Mutating a minibinder against a PqqD family protein

The target is a PqqD family protein from an unclassified Rothia, or possibly one domain of it. The site combines an exposed strand edge, a neighboring groove between helices, and nearby strands and loops.

The target sequence is: MLYSRHRASAFTLRSDVESTENFETDCLYIANLETSVISIIDGVGIAIWNLLEEPIEDIDLIAAVAQIFGETSEVVAEGTLTFLEHLQESGFVEIQ

The 65-residue starting binder is: SSRRRDARAIIDELEELLERLAARPGEDGEIYVDFIRYTPGAGESRRERRPIPIRELLAEIRALR

The two are predicted to dock like this:
Amino acid sequence: MLYSRHRASAFTLRSDVESTENFETDCLYIANLETSVISIIDGVGIAIWNLLEEPIEDIDLIAAVAQIFGETSEVVAEGTLTFLEHLQESGFVEIQ
Amino acid sequence: SSRRRDARAIIDELEELLERLAARPGEDGEIYVDFIRYTPGAGESRRERRPIPIRELLAEIRALR
């Protein structure tokens, strides 16, 4: 399955807006501007959002997540797919 | 930088959206926000959809500026 960011998604990292760099964790503010759905995504989910910068196959996304976090693809596959499903349900990701 | 300008433009759009929602007559002033967390060691994703007062979210967004 080829996943991509929804075209109506507007998003920014907190760190790209604020001039200070002394916060403990970063977060992603994201909205679907067509539906007015807003989310705040923290920590590890930011990495998955970054991997979606270009359309990506689910198997390649899972492998990238596994590599980033030092796990096997088997360990992260179900959770990664569930996270993509949550993003899709919120209107931030679509299957091509 | 151009990256910071792009981020500020997005924050401006979010603020404008929230201001329009807050101005709607007859609304109780809340919006649902999805809080999505992924835990890679456990291979888990959790989604919590919580109602947030629009004016509280708007204040948070304004504080980023």

Every structure and binding verdict here comes from prediction rather than experiment. Mutations are always in the binder, and each step is compared with the current lead, initially the starting design.

We begin with D34L/R37E/R47M/I61R, which comes out behind in the prediction. No reliable pose emerges. The binder gives up salt bridges to target Asp42 and Glu89 and a hydrogen bond to Ser90, while Glu37 may repel Asp42.

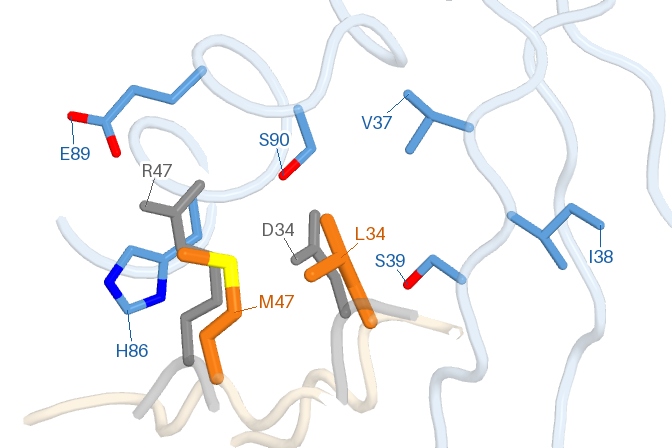
D34L and R47M near target Ile38, Ser39, His86 and Glu89, with old side chains gray, new ones orange and target residues blue. In every panel, a dashed line is a polar contact in that particular model; the text goes by what most predictions agree on, which may be fewer bonds.

F35R/I36T/E60W/L64I leaves the prediction about level, though with an uncertain pose. Polar side chains replace those resting on target Ile40, Phe83 and His86, but we cannot tell how they settle. The lead stays.

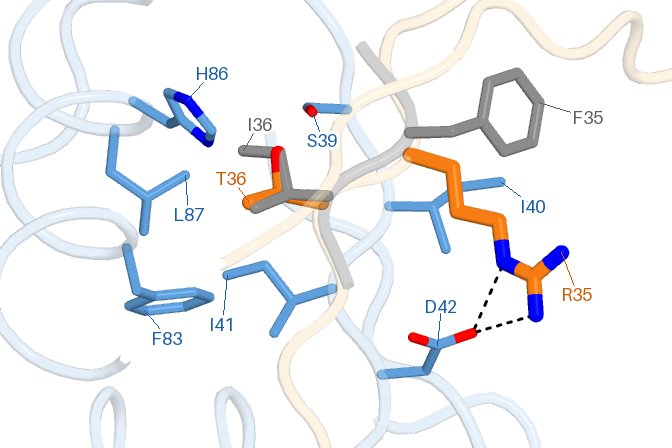
I36T and F35R near target Ile40, Phe83 and His86.

With D34N/I36V, the modelled interaction is again essentially unchanged, and we keep the lead. Binder Asn34 preserves backbone pairing with target Ile38 and Ile40, suggesting that the charge is dispensable. The shorter Val36 still touches target Phe83 but no longer His86.

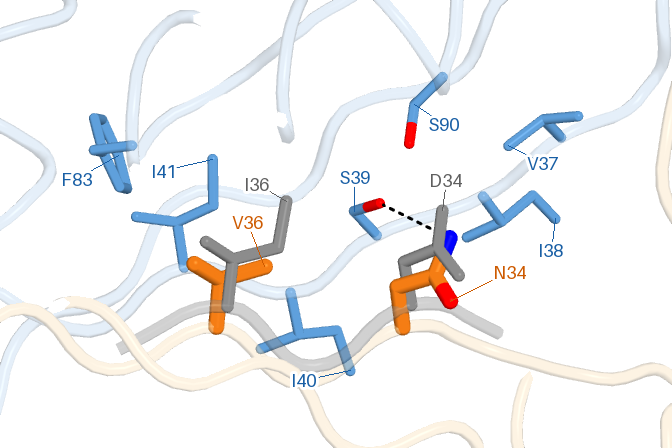
I36V and D34N beside target Ile38, Ser39, Ile40 and Phe83.

I11Y/S45G/L57V/E60A is expected to hurt. Its placement is unresolved, but it removes side chains that hydrogen-bonded to target His86 and Tyr29, and glycine may loosen the binder's second strand.

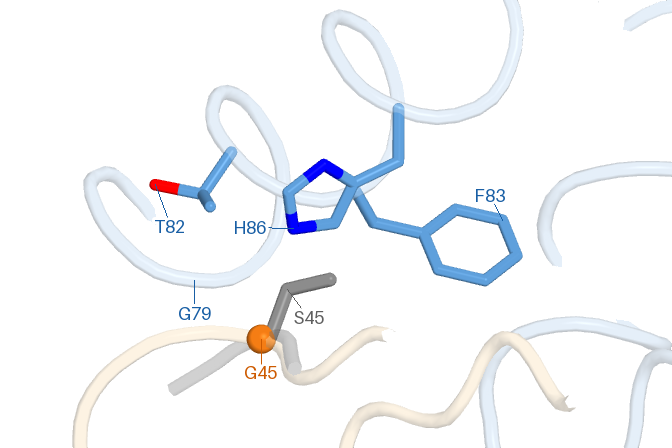
S45G near target Thr82, Phe83 and His86.

R4Y/I31F is less likely to bind, by the model, and finds no dependable pose. Binder Arg4 had no stable partner, while Ile31 lay against target Ile38. A ring might fit poorly there, though the contacts cannot settle it.

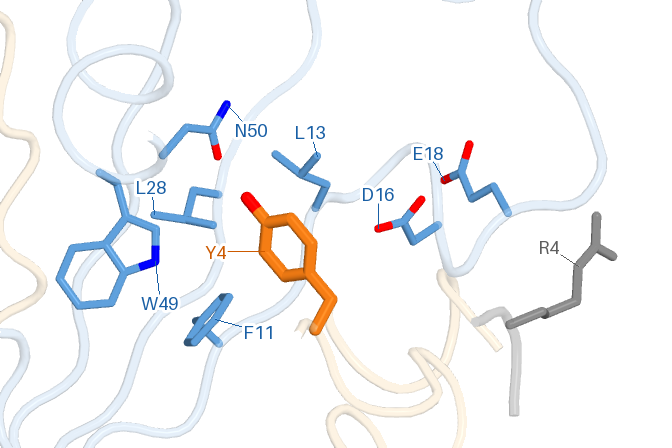
R4Y, with the variant laid onto the earlier design's pose, near target Phe11, Asp16 and Trp49.

E44D/I61V makes little predicted difference and is set aside. It shortens a binder residue that grazed target Gly79 and another that leaned on Tyr29. The resulting pose is too doubtful to interpret.

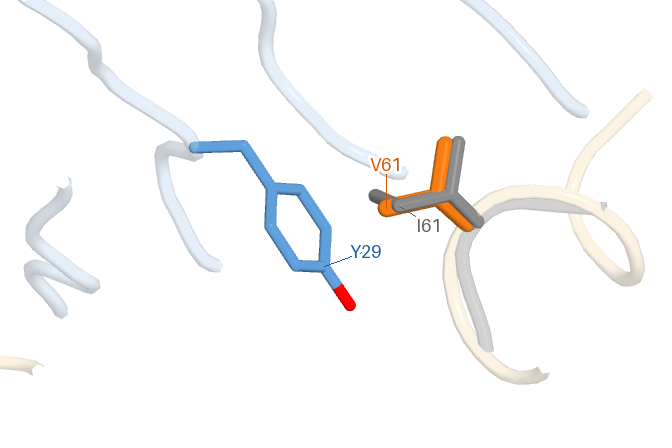
I61V beside target Tyr29.

Under I31M/V33F/P40R/S45Y, the modelled interaction gets weaker, with no trustworthy placement. Binder Pro40 had nestled against target Val44 and Phe69, and Ser45 against Thr82 and Phe83. Larger replacements may crowd these spots.

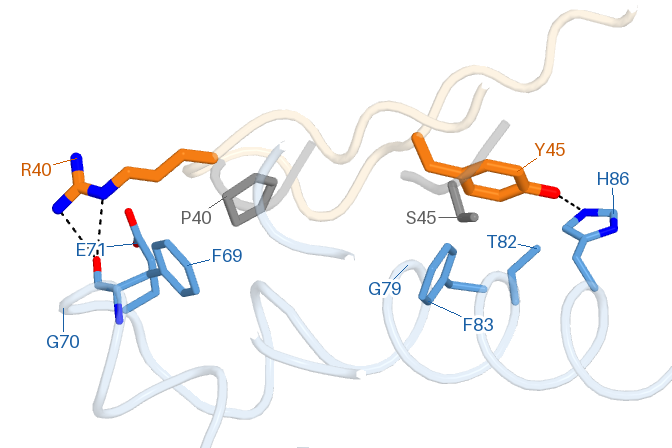
S45Y and P40R near target Phe69, Thr82 and Phe83.

L17A/L64A also falls behind in the prediction, its pose unsettled. These leucines, one on each binder helix, covered target Ser36, Arg14 and Tyr29. Alanine probably sacrifices that packing and perhaps some of the binder's core.

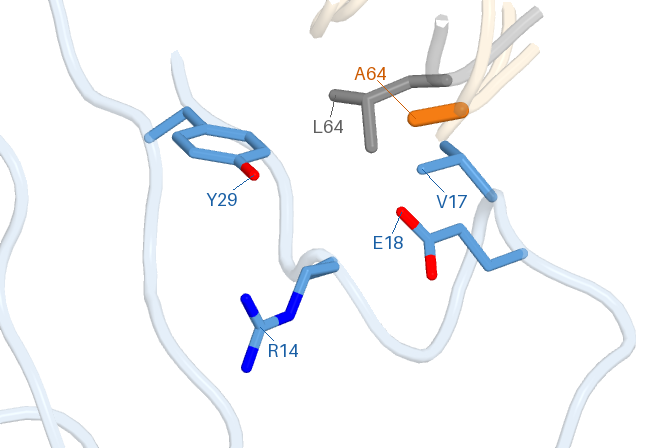
L64A near target Arg14 and Tyr29.

L14Q/L57W lowers the predicted chance of binding and yields no clear pose. Binder Leu14 skimmed target Tyr29 and Ala31, while Leu57 met Ile38. This largely nonpolar patch may dislike glutamine's polarity, tryptophan's bulk, or both.

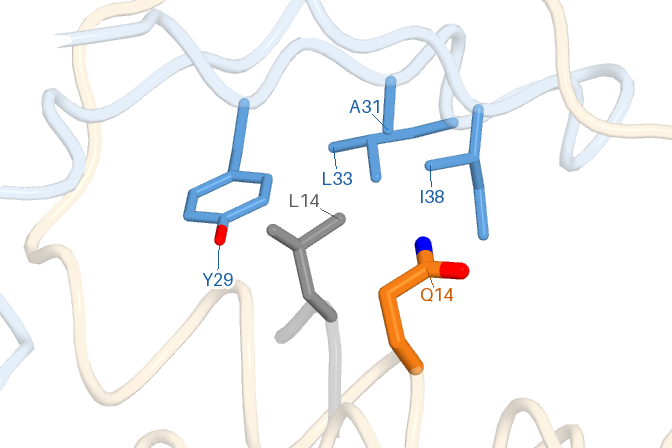
L14Q near target Tyr29, Ala31 and Ile38.

R4S/E13Q comes out ahead in the prediction and becomes the current lead. Binder Ser4 now brushes target Asp16, Val17 and Ser19, Gln13 lightly touches Ala10 as well as Leu33, and Ala7 gains packing on Val17. Such faint changes do not really explain the gain.

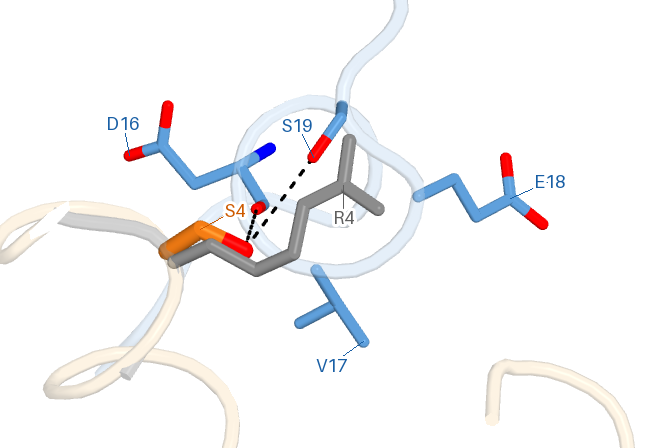
R4S near target Asp16, Val17 and Ser19.

With R8L/I36M, the modelled interaction gets much stronger, and both mutations carry forward. Like the isoleucine before it, binder Met36 contacts target Phe83 and His86, but it also reaches Ile41 and Phe92 and extends the backbone pairing to Asp42. A long, flexible side chain plausibly fills this hydrophobic pocket better. Binder Arg3 also gains hydrogen bonds to the backbone of target Leu13 and Arg14. Leu8 has no lasting contact, although an indirect contribution remains possible.

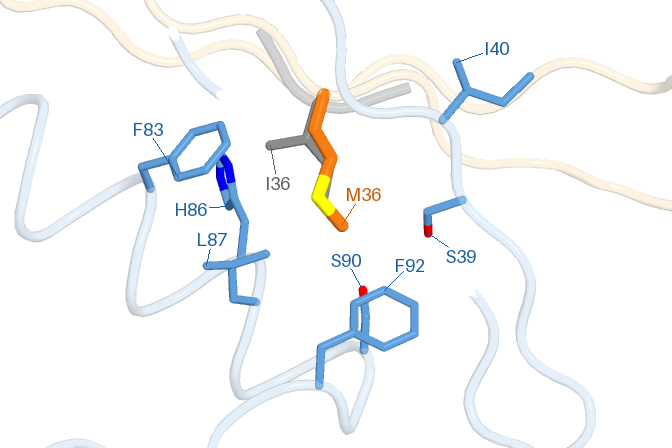
I36M among target Ile40, Phe83, His86 and Phe92.

M36I/G43N/S45A/R47A drops far behind in the prediction. Binder residue 36 loses target Ile41, Phe92 and its backbone pairing, while the alanines forfeit Ser45's hydrogen bonds and the salt bridge to Glu89. Binder Asn43 bonds to the backbone of target Val75 and Gly79, but Tyr38 loses Ile48 and Val65. This fits a role for methionine without isolating it.

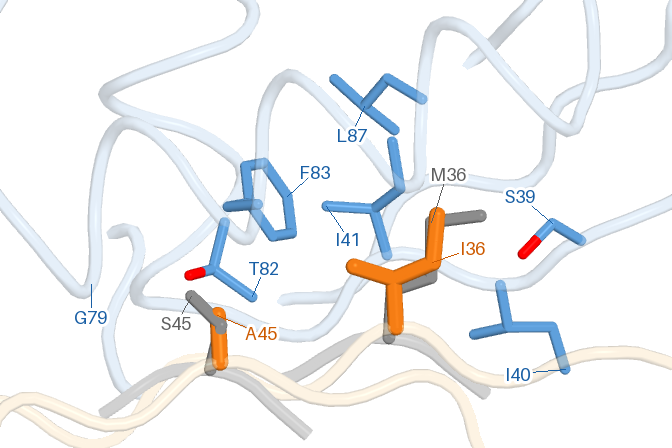
M36I and S45A near target Ile40, Ile41, Thr82 and Phe83.

I10A/D34I/Y38F/G43N is more likely to bind, by the model, and takes over as the current lead. Binder Phe38 gives up tyrosine's hydrogen bond to target Thr80 but packs against it and Gly45, keeping Ile48, Val65 and Phe83. A plain ring seems to suit this greasy groove. Asn43 adds what glycine cannot, side-chain hydrogen bonds to the target backbone at Val75, Glu78 and Gly79. Ile34, a natural strand former, keeps the pairing and rests on Ser39, while Ala10 retains only Phe11. No mutation can claim the gain alone, and Asn43 also appeared in the previous step.

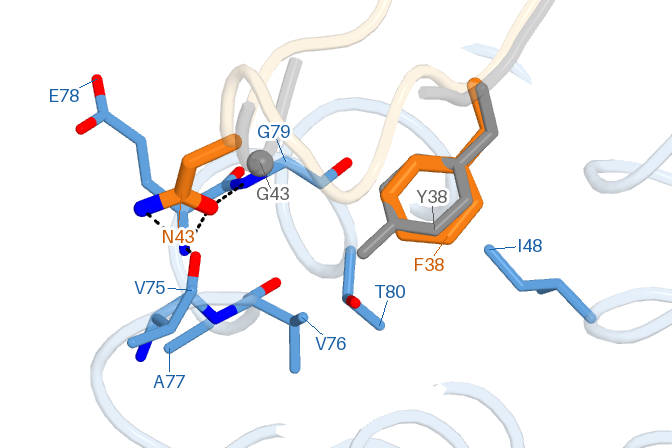
Y38F and G43N near target Ile48, Val75, Gly79 and Thr80.

R3A/L14Y/I31Y/F35Y is expected to hurt badly. Binder Ala3 cannot make arginine's hydrogen bonds to the target loop, and Tyr35 leaves Ile40 for Asp42. Tyr14 spreads from target Ala31 onto Tyr29, Ile30 and Ile38, while Tyr31 makes no stable contact. The added bulk may displace the binder, since Asn43 loses its main-chain bond to target Gly79.

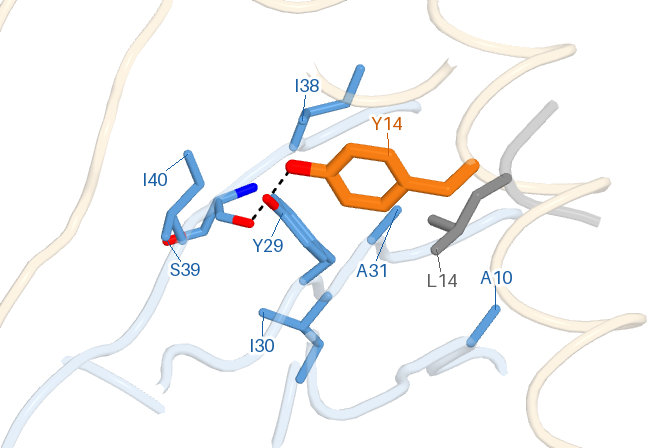
L14Y among target Tyr29, Ile30, Ala31 and Ile38.

P25Y/E27L/R37P/R47L roughly ties in the prediction, so the lead stands. The two loop mutations stay clear of the target. Both salt bridges, to target Asp42 and Glu89, disappear, as does the backbone pairing of binder Met36, perhaps disturbed by the adjacent proline. New packing on target Gly79 and Tyr29 may compensate, but the contacts leave the tie largely unexplained.

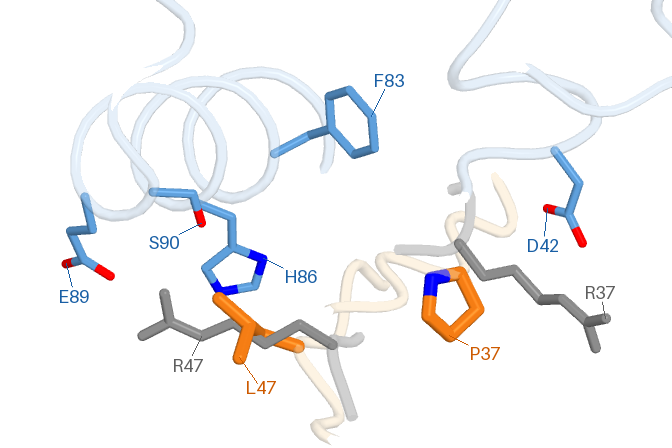
R47L and R37P near target Asp42, His86 and Glu89.

L17N/R37K weakens the modelled interaction. Binder Asn17 hydrogen-bonds to target Ser36 but loses leucine's packing on Ile38, and Lys37 only grazes Asp42. Since the previous step tolerated losing that salt bridge, the leucine is the likelier loss, though this is an inference.

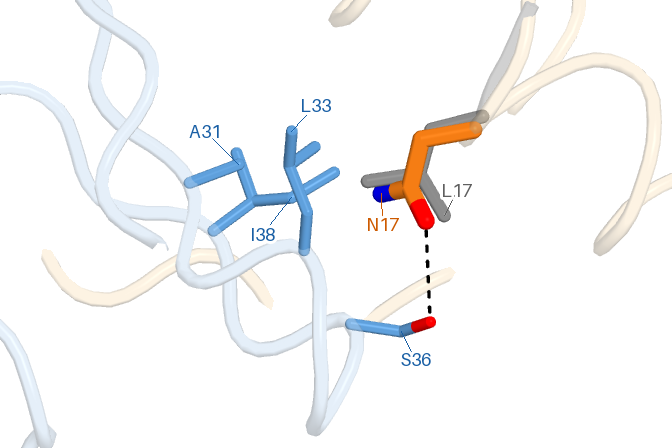
L17N near target Leu33, Ser36 and Ile38.

The best design overall therefore carries R4S/R8L/I10A/E13Q/D34I/I36M/Y38F/G43N. It is predicted to be far ahead of the start, with a confidently modelled interface.

Its sequence is: SSRSRDALAAIDQLEELLERLAARPGEDGEIYVIFMRFTPGANESRRERRPIPIRELLAEIRALR

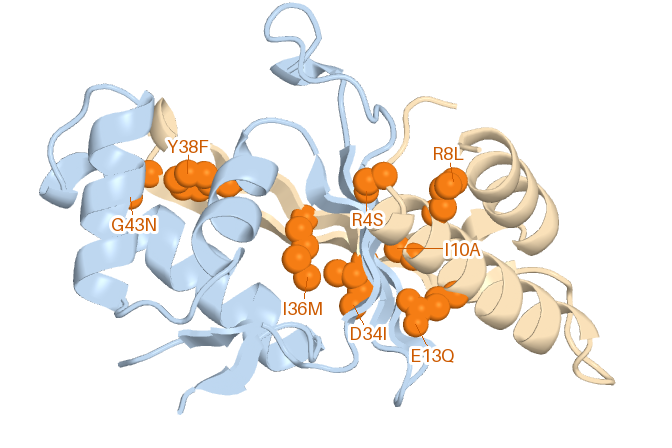
The whole final complex, with the target pale blue, the binder pale orange and side chains that differ from the start as orange spheres.

What the predictions favor for this target is a binder strand paired along its edge from Ile38 to Asp42, with hydrophobic side chains anchored beside it. Binder position 34 pairs through its backbone and needs no charge. The favored combination puts a long, flexible methionine at 36, reaching target Ile41, Phe83 and Phe92, phenylalanine at 38, against Ile48 and Val65, and asparagine at 43, bonding to the helix backbone around Gly79.

Around that core, the predictions favor keeping binder Arg3 at the target loop, Pro40 against Val44 and Phe69, a small serine at 45, and leucines at 14, 17, 57 and 64 over the surface around target Tyr29 and Ile38. The salt bridges look more negotiable. With the caution that these mutations came in groups, avoid stripping those leucines, returning to a branched residue at 36, or crowding binder positions 14, 31, 45 and 57 with large rings.